Client: What surface of the target does the binder cover?

Consultant: The target is a STAS-like domain-containing protein from Burkholderiaceae. The nanobody lies across a largely hydrophobic patch on its helices and the neighbouring strands, bordered by charged side chains. All structures and binding effects here are computed estimates, untested by experiment.

Client: Here is the target sequence: MKRLVFAPEYTDLASRRLAADLRVDVAKALVDGHFVSIDLRRVESVSESYADELFGILAIGLGLEEFVKRVAILHANGHVLRVIAQALKDRLEEGDAVAARSQIQSLVAAKHASNRRLAHC

And the starting nanobody, numbered sequentially along the chain: QVQLQESGGGLVQAGGSLRLSCAASGTTSGFYFDGWYRQAPGKQREWVAGILPGDVTFYADFVKGRFTISRDNAKNTVFLQMNSLKPEDTAVYYCNRYDLGSEDTDGPWGKGTQVTVSS

Here is the predicted structure of the unmutated complex.
């Protein structure tokens, strides 16, 4: 078990696609049993869509308790932290956080199952 | 180093209310997730509620609508208002603080406060 560090190099994080790419790498590290640090020291701003795609979706997929235990958010300025906190709230308050969490957990399990489908051949 | 102290537990009849407090000593700076957890005999500790800066609150489904988490930053204290208590809420309640802005993920736990709900 180790801690992997991800450090976006852009000062303004706005691309949902880049957030999703990073989330895939972060999620893989977490599934492999690692702790994750996301170092935002170079980041001056984060869009709501980027924060939701990276942090919101990750938190609902893990569950909030596991997310706070295993993900550190380093060196973020106060504005960026507020955007991240709001994205977490908005995602988890979308009317059915339990069902969304279960669906995301099923997608993580399906990723593992798709890796094993070839073993059945 | 932060120390946590829970209080406010006790014996209450079903349908009653209790207010738990978690007083933190030490620094008040940081990106903290403060949470309430509970553990009934023979069961695993489970998360109940949490709060982030800006009073962003989160609740487990089993307590949604009955419990309210809040924080008084001036007193460095987190509260759990527990209403409409049921016998299945009987447990030791713990508070915990995670510093999301740090790689030290082992936040301190309080000693716990017993909540007993009689039928």
């Amino acid at each position: 078990m180790k801690r992997l560090v991800f450090a976006p190099e852009y000062t303004d994080l706005a691309s949902r696609r880049l957030a999703a790419d990073l989330r895939v790498d972060v999620a893989k590290a977490l599934v492999d049993g690692h702790f994750v640090s996301i170092d935002l020291r170079r980041v001056e701003s984060v869009s709501e869509s980027y924060a939701d795609e990276l942090f919101g979706i990750l938190a609902i997929g893990l569950g909030l308790e596991e997310f706070v235990k295993r993900v550190a958010i380093l060196h973020a300025n106060g504005h960026v932290l507020r955007v991240i906190a709001q994205a977490l709230k908005d995602r988890l308050e979308e009317g059915d956080a339990v069902a969304a969490r279960s669906q995301i957990q099923s997608l993580v399990a399906a990723k593992h199952a798709s890796n094993r489908r070839l073993a059945h051949c | 180093q932060v120390q946590l102290q829970e209080s406010g537990g006790g014996l209450v009849q079903a349908g009653g209310s209790l207010r738990l407090s978690c007083a933190a000593s030490g620094t008040t700076s940081g990106f903290y997730f403060d949470g309430w957890y509970r553990q009934a005999p023979g069961k695993q500790r489970e998360w109940v509620a949490g709060i982030l800066p800006g009073d962003v609150t989160f609740y487990a489904d089993f307590v949604k609508g009955r419990f309210t988490i809040s924080r008084d930053n001036a007193k460095n204290t987190v509260f759990l208002q527990m209403n409409s208590l049921k016998p299945e809420d009987t447990a030791v309640y713990y508070c915990n603080r995670y510093d999301l802005g740090s790689e030290d993920t082992d936040g301190p736990w309080g000693k716990g406060t017993q909540v007993t709900v009689s039928s």

Each step edits the baseline, the best design so far. Is Leu52Ser in CDR2 harmful or helpful?

Consultant: Very harmful, the prediction suggests. Leu52 rests against the target's helical Ala85, and with serine no reliable binding pose emerges. A small polar side chain probably leaves that nonpolar spot uncovered.

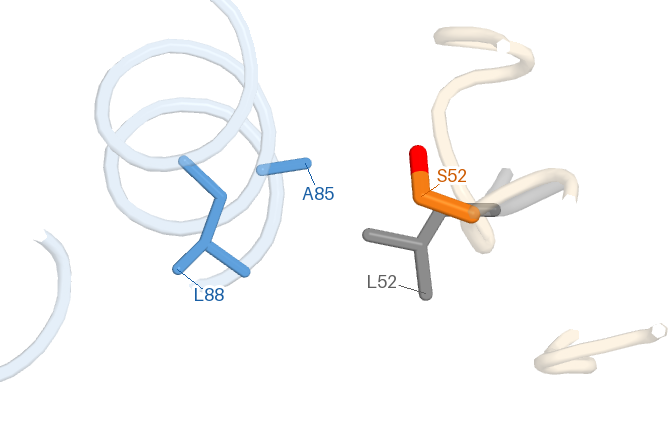
Leu52Ser, overlaid on the earlier pose near target Ala85 and Leu88, with the old side chain gray, the new one orange and target residues blue, as in every close-up. Only one of the repeated predictions is pictured each time, with dashes for its possible hydrogen bonds; the text follows the consensus of the predictions, so the two can differ.

Client: Is Val56Trp in CDR2 a gain-of-affinity substitution?

Consultant: No, it reduces predicted affinity. Valine touches the target's Ala85 and Lys89. Tryptophan keeps Lys89 but trades Ala85 for Glu93, while the binder's Thr105 leaves target Phe35. The ring may be too bulky to sit where valine does.

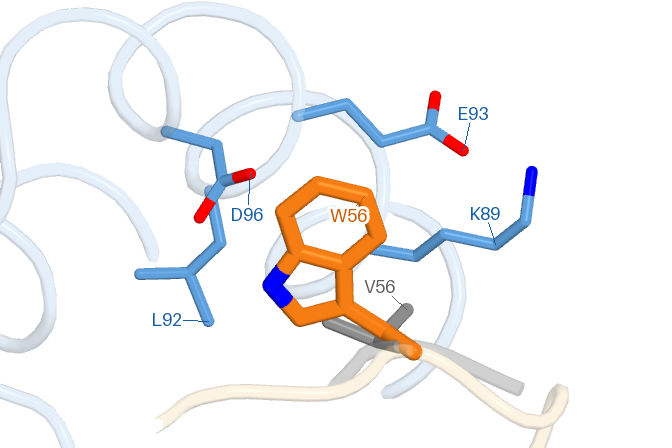
Val56Trp near target Lys89 and Glu93, with the old binder overlaid on the new pose.

Client: What's the verdict on Phe33Met/Ser102Arg/Glu103Ser?

Consultant: Strongly unfavourable, with much weaker predicted binding. In the baseline, Phe33 of CDR1 covers target Leu64 and Val68. In CDR3, Ser102 grazes Ala72 and Leu74, and Glu103 hydrogen-bonds to the target's strand residues Arg3 and Ser37. The variant has no dependable pose, and no single edit can be blamed.

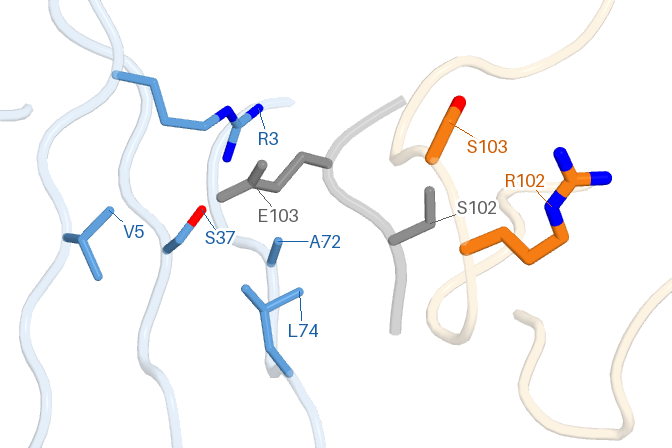
Glu103Ser and Ser102Arg, overlaid on the earlier pose near target Arg3, Ser37 and Leu74.

Client: Would the Thr105Pro variant bind less well than the baseline?

Consultant: No, about as well in the model. This CDR3 residue gives up target Phe35 and only brushes Val68 and Lys69, while the binder's Thr57 gains a backbone hydrogen bond to Lys89. The changes may offset each other. The baseline keeps threonine.

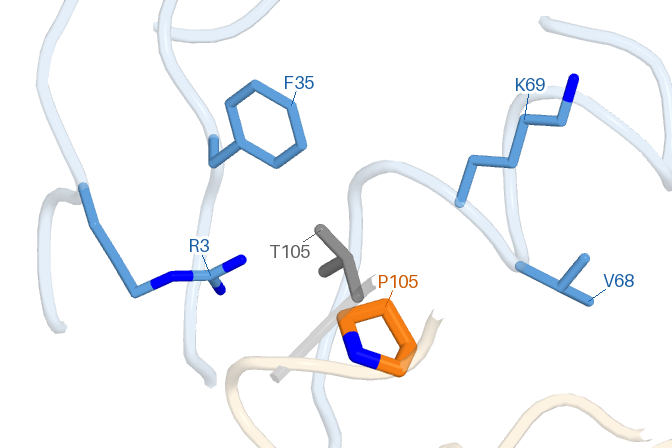
Thr105Pro near target Phe35, Val68 and Lys69.

Client: Tell me whether the Leu100Trp variant gains or loses affinity.

Consultant: It gains predicted affinity and becomes the baseline. This CDR3 leucine touches target Val68 and pairs its backbone with Ile73. Tryptophan keeps both, extends over Ile73, Leu81, Ile84 and Leu88, and hydrogen-bonds to the Val71 backbone. Covering that hydrophobic surface plausibly helps, as may new hydrogen bonds from the binder's Tyr37 to Glu65 and Thr57 to Lys89.

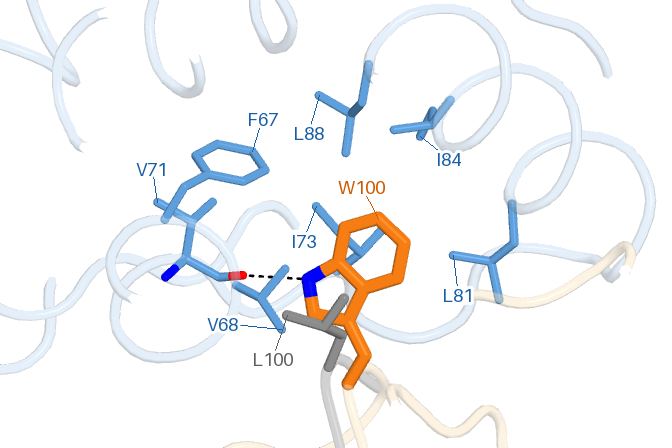
Leu100Trp among target Val68, Val71, Ile73, Leu81, Ile84 and Leu88.

Client: Is Tyr32Thr/Trp100Leu/Glu103Met harmful or helpful?

Consultant: Harmful, by the prediction. Leucine gives up tryptophan's extra reach, and Met103 keeps a backbone bond to target Arg3 but cannot make glutamate's bond to Ser37. Either loss could matter. CDR1 position 32 has no steady contact in either form.

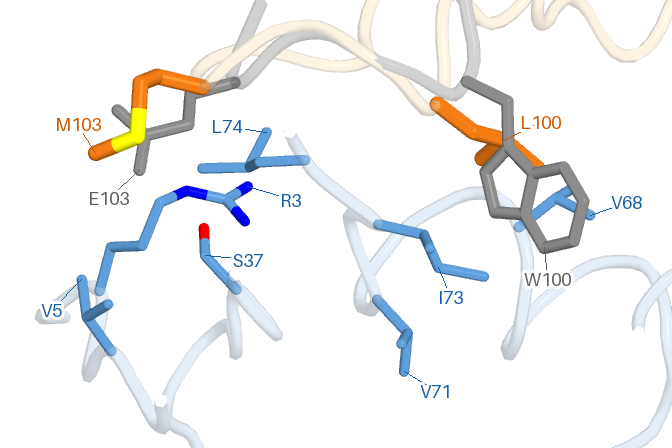
Trp100Leu and Glu103Met near target Arg3, Ser37, Val68 and Ile73.

Client: Is Pro53Leu/Tyr98Val/Asp106Asn a gain-of-affinity combination?

Consultant: Yes, predicted affinity improves, and all three edits join the baseline. In CDR2, Pro53 only skims the helix, whereas leucine settles against target Leu81, Arg82 and Ala85, and the binder's Asp55 gains a salt bridge to Arg82. In CDR3, Val98 keeps Val68 but releases Lys69, which Thr105 takes up. Position 106 stays clear of the target. The closer CDR2 fit is a plausible cause, though it isn't isolated.

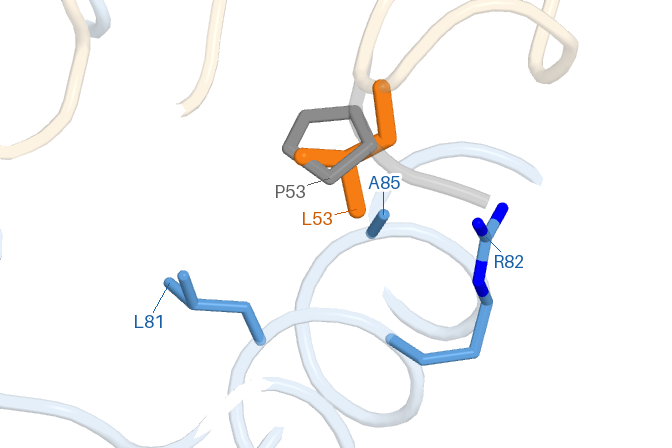
Pro53Leu against target Leu81, Arg82 and Ala85.

Client: What's the verdict on Thr57Lys/Phe58Val/Gly101Arg?

Consultant: Unfavourable, with far weaker modelled binding. In CDR2, Lys57 loses the backbone bond to target Lys89, and Val58 keeps Leu64 and Leu92 but misses Leu88 and Lys89. Arg101 in CDR3 reaches Ala76 and Leu81, yet the binder's Leu52 and Leu53 slip from their helix contacts. A loosened CDR2 probably outweighs that gain.

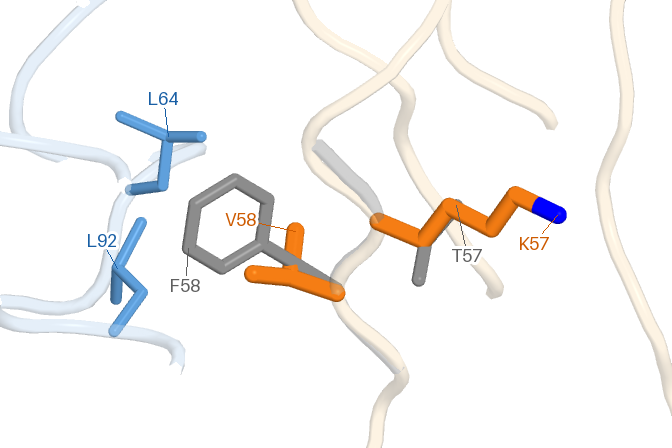
Phe58Val and Thr57Lys near target Leu64 and Leu92, with the old binder overlaid on the new pose.

Client: Would the Ser102Trp variant bind less well than the baseline?

Consultant: Yes, it is expected to bind much less well. Like serine, the ring hardly meets target Leu74. Meanwhile the binder's Trp100 loses its backbone pairing with Ile73 and its hold on Leu81 and Ile84. Bulk here seems to unseat the loop.

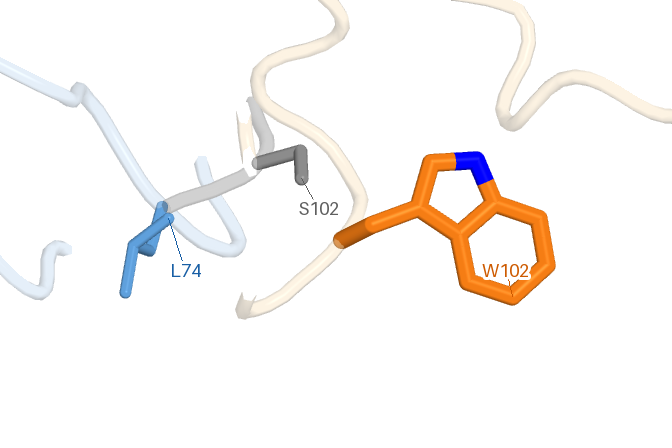
Ser102Trp beside target Leu74.

Client: Tell me whether the Leu53Phe/Glu103Leu variant gains or loses affinity.

Consultant: It loses a great deal of predicted affinity, and its placement is uncertain. Leucine at 103 cannot supply glutamate's hydrogen bond to target Ser37, and phenylalanine may crowd the helix where Leu53 fits.

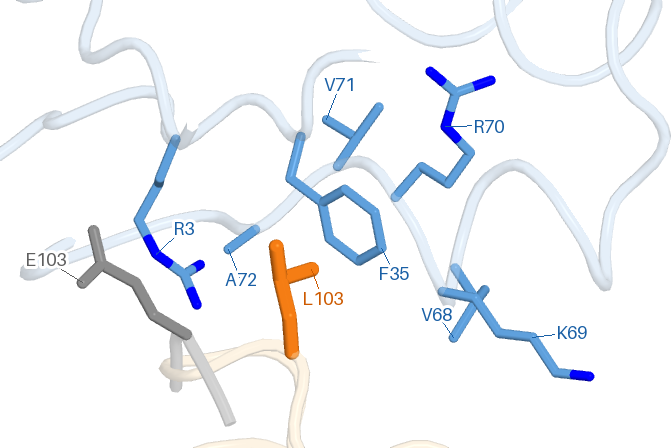
Glu103Leu with target Arg3, Phe35 and Ala72.

Client: Is Phe33Lys/Tyr59His harmful or helpful?

Consultant: Harmful, apparently, in the model. Lys33 retains target Val68 but loses Leu64, and brings a charge to a nonpolar patch. That is the likelier cause, since CDR2 position 59 makes no steady contact before or after.

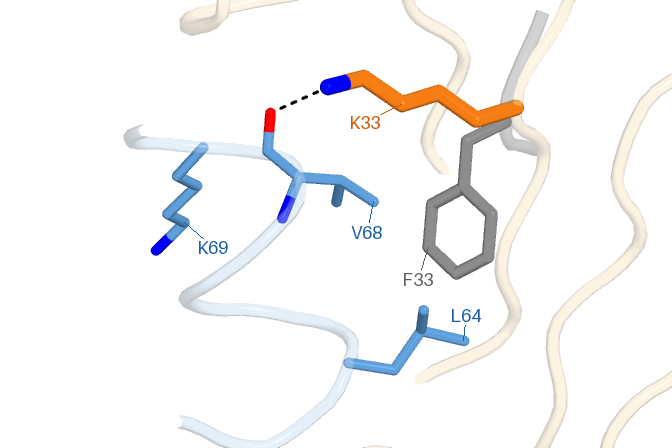
Phe33Lys near target Leu64, Val68 and Lys69.

Client: Is Phe58Leu/Trp100Lys a gain-of-affinity pair?

Consultant: No, predicted affinity falls sharply, with no convincing pose. Phe58 spans target Leu64, Leu88, Lys89 and Leu92, and leucine offers less surface. Lysine would also put a charge among the hydrophobic residues around Trp100. Both could contribute.

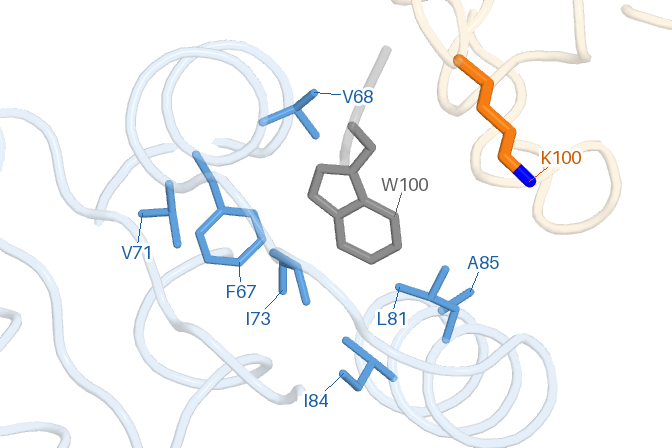
Trp100Lys, overlaid on the earlier pose near target Val68, Ile73, Leu81 and Ile84.

Client: What's the verdict on Leu53Phe/Glu103Lys?

Consultant: Very unfavourable for predicted binding, and the pose is unresolved. Lysine reverses the charge beside target Arg3, which could cause repulsion. But Phe53 again replaces the leucine on the helix, so the effects can't be separated.

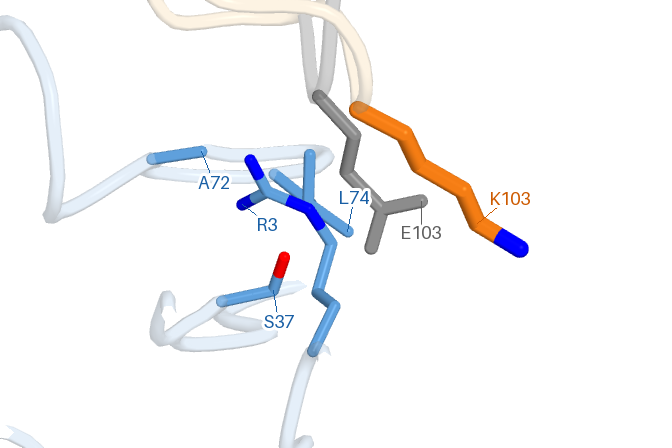
Glu103Lys near target Arg3, Ser37 and Leu74.

Client: Would the Phe31Asn/Trp100Ile variant bind less well than the baseline?

Consultant: No, it is predicted to bind better, so both edits carry forward. Asn31 in CDR1 keeps target Leu81 but leaves Gly78. Ile100 retains only Val68 and the backbone pairing with Ile73. The binder's Leu53 lets go of Ala85 and gains a backbone bond to Arg82, while framework Arg45 approaches the like-charged Lys69. These contacts don't readily explain the gain, but tryptophan's reach is evidently dispensable in this combination.

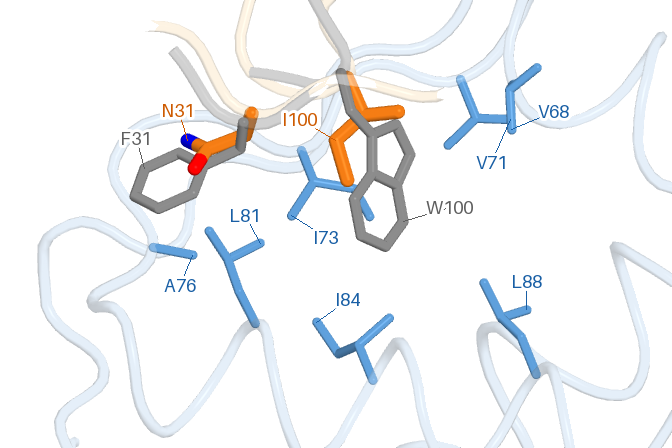
Trp100Ile and Phe31Asn near target Val68, Ile73 and Leu81.

Client: Tell me whether the Leu52Asn/Leu53Ala/Thr105Pro variant gains or loses affinity.

Consultant: It loses heavily in computed affinity and finds no trustworthy pose. The edits remove the leucines covering target Leu81, Arg82 and Ala85, which is probably costly. Proline was tolerated earlier, but Thr105 now hydrogen-bonds to the Lys69 backbone, so it may matter too.

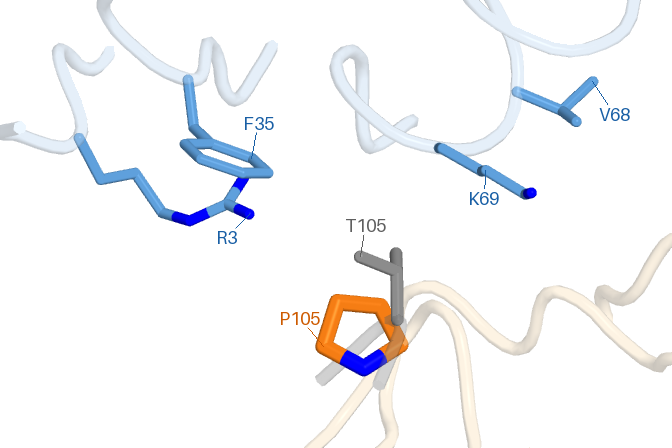
Thr105Pro, overlaid on the earlier pose near target Val68 and Lys69.

Client: Is Ile100Glu harmful or helpful?

Consultant: Severely harmful, judging by the prediction, with no credible pose. Isoleucine lies against target Val68 while its backbone pairs with Ile73. Burying a carboxylate there likely costs too much in lost hydration.

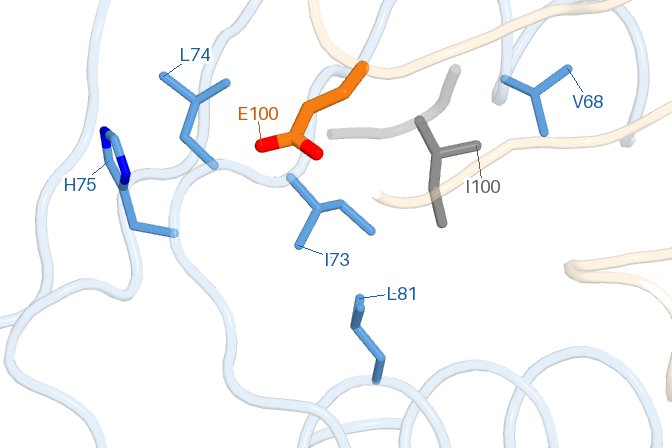
Ile100Glu, overlaid on the earlier pose near target Val68 and Ile73.

Client: Is Asp55Gly/Thr57Asp a gain-of-affinity pair?

Consultant: No, it greatly reduces modelled affinity. Asp57 keeps the backbone bond to target Lys89 and adds a salt bridge there. But Gly55 forfeits the bridge to Arg82, and the binder's Leu53 loses its backbone bond to that arginine. The new bridge seems a poor substitute, and glycine may also loosen CDR2.

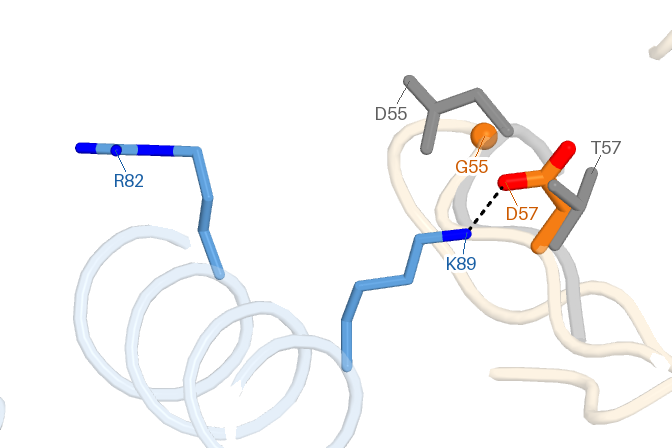
Thr57Asp and Asp55Gly near target Arg82 and Lys89.

Client: What's the verdict on Leu53Ile/Glu103Leu/Thr105Ala?

Consultant: Unfavourable: predicted binding is far weaker and the pose doubtful. The side chains that hydrogen-bond to target Ser37 and the Lys69 backbone both become nonpolar, and isoleucine's branching may fit the helix differently from Leu53.

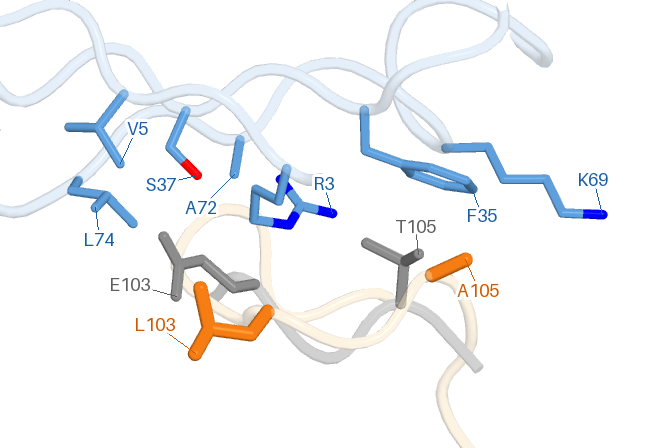
Glu103Leu and Thr105Ala near target Arg3, Ser37 and Lys69.

Client: Would the Leu53Met/Ile100Val/Glu103Tyr variant bind less well than the baseline?

Consultant: Yes, much less well in the model, without a settled pose. Valine offers target Val68 less surface, tyrosine removes the negative charge near Arg3, and methionine reshapes the contact with Leu81 and Arg82. Their individual shares are unknown.

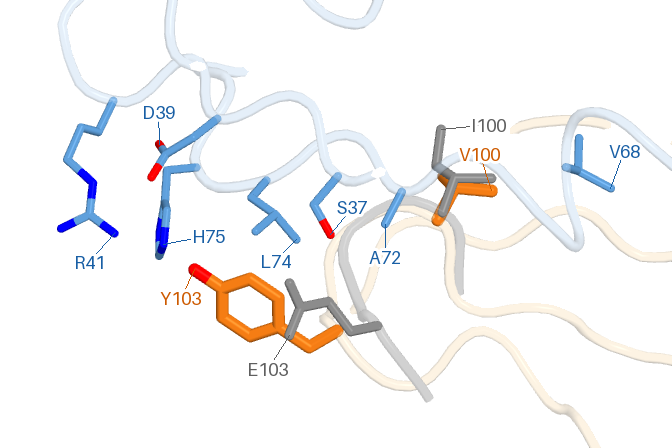
Glu103Tyr and Ile100Val, overlaid on the earlier pose near target Ser37, Val68 and Leu74.

Client: Which design comes out best overall?

Consultant: The one carrying Phe31Asn/Pro53Leu/Tyr98Val/Leu100Ile/Asp106Asn relative to the start. It is predicted to bind far better, with a confidently modelled interface. Its sequence is: QVQLQESGGGLVQAGGSLRLSCAASGTTSGNYFDGWYRQAPGKQREWVAGILLGDVTFYADFVKGRFTISRDNAKNTVFLQMNSLKPEDTAVYYCNRVDIGSEDTNGPWGKGTQVTVSS

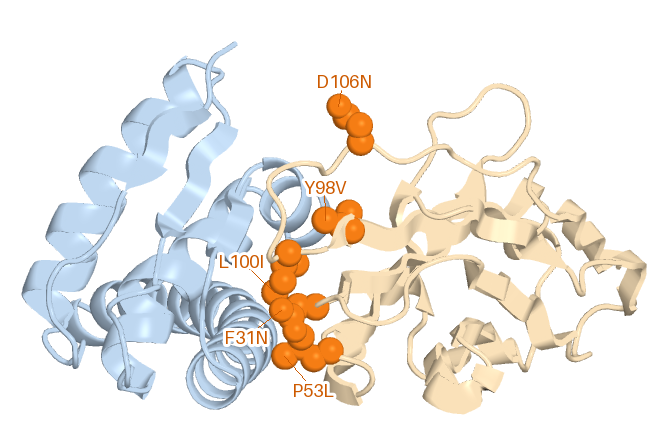
The whole final complex, with the target pale blue, the binder pale orange and side chains that differ from the start as orange spheres.

Client: So what does this target want from a binder?

Consultant: The predictions favour hydrophobic cover on the helices: binder Leu52 and compact Val56 at target Ala85, Leu53 on Leu81 and Arg82, and aromatic Phe33 and Phe58 around Leu64. Position 100 suits a hydrophobic side chain on Val68, with its backbone paired to Ile73.

Around that core they favour polar links from binder Asp55 to Arg82, Thr57's backbone to Lys89, and Glu103 to Arg3 and Ser37. Every variant replacing Glu103 fares worse, though always alongside other edits.

The clearest things to avoid, each modelled alone, are serine at 52, tryptophan at 56 or 102, and glutamate at 100. Extra contacts or a new salt bridge do not by themselves ensure better predicted binding.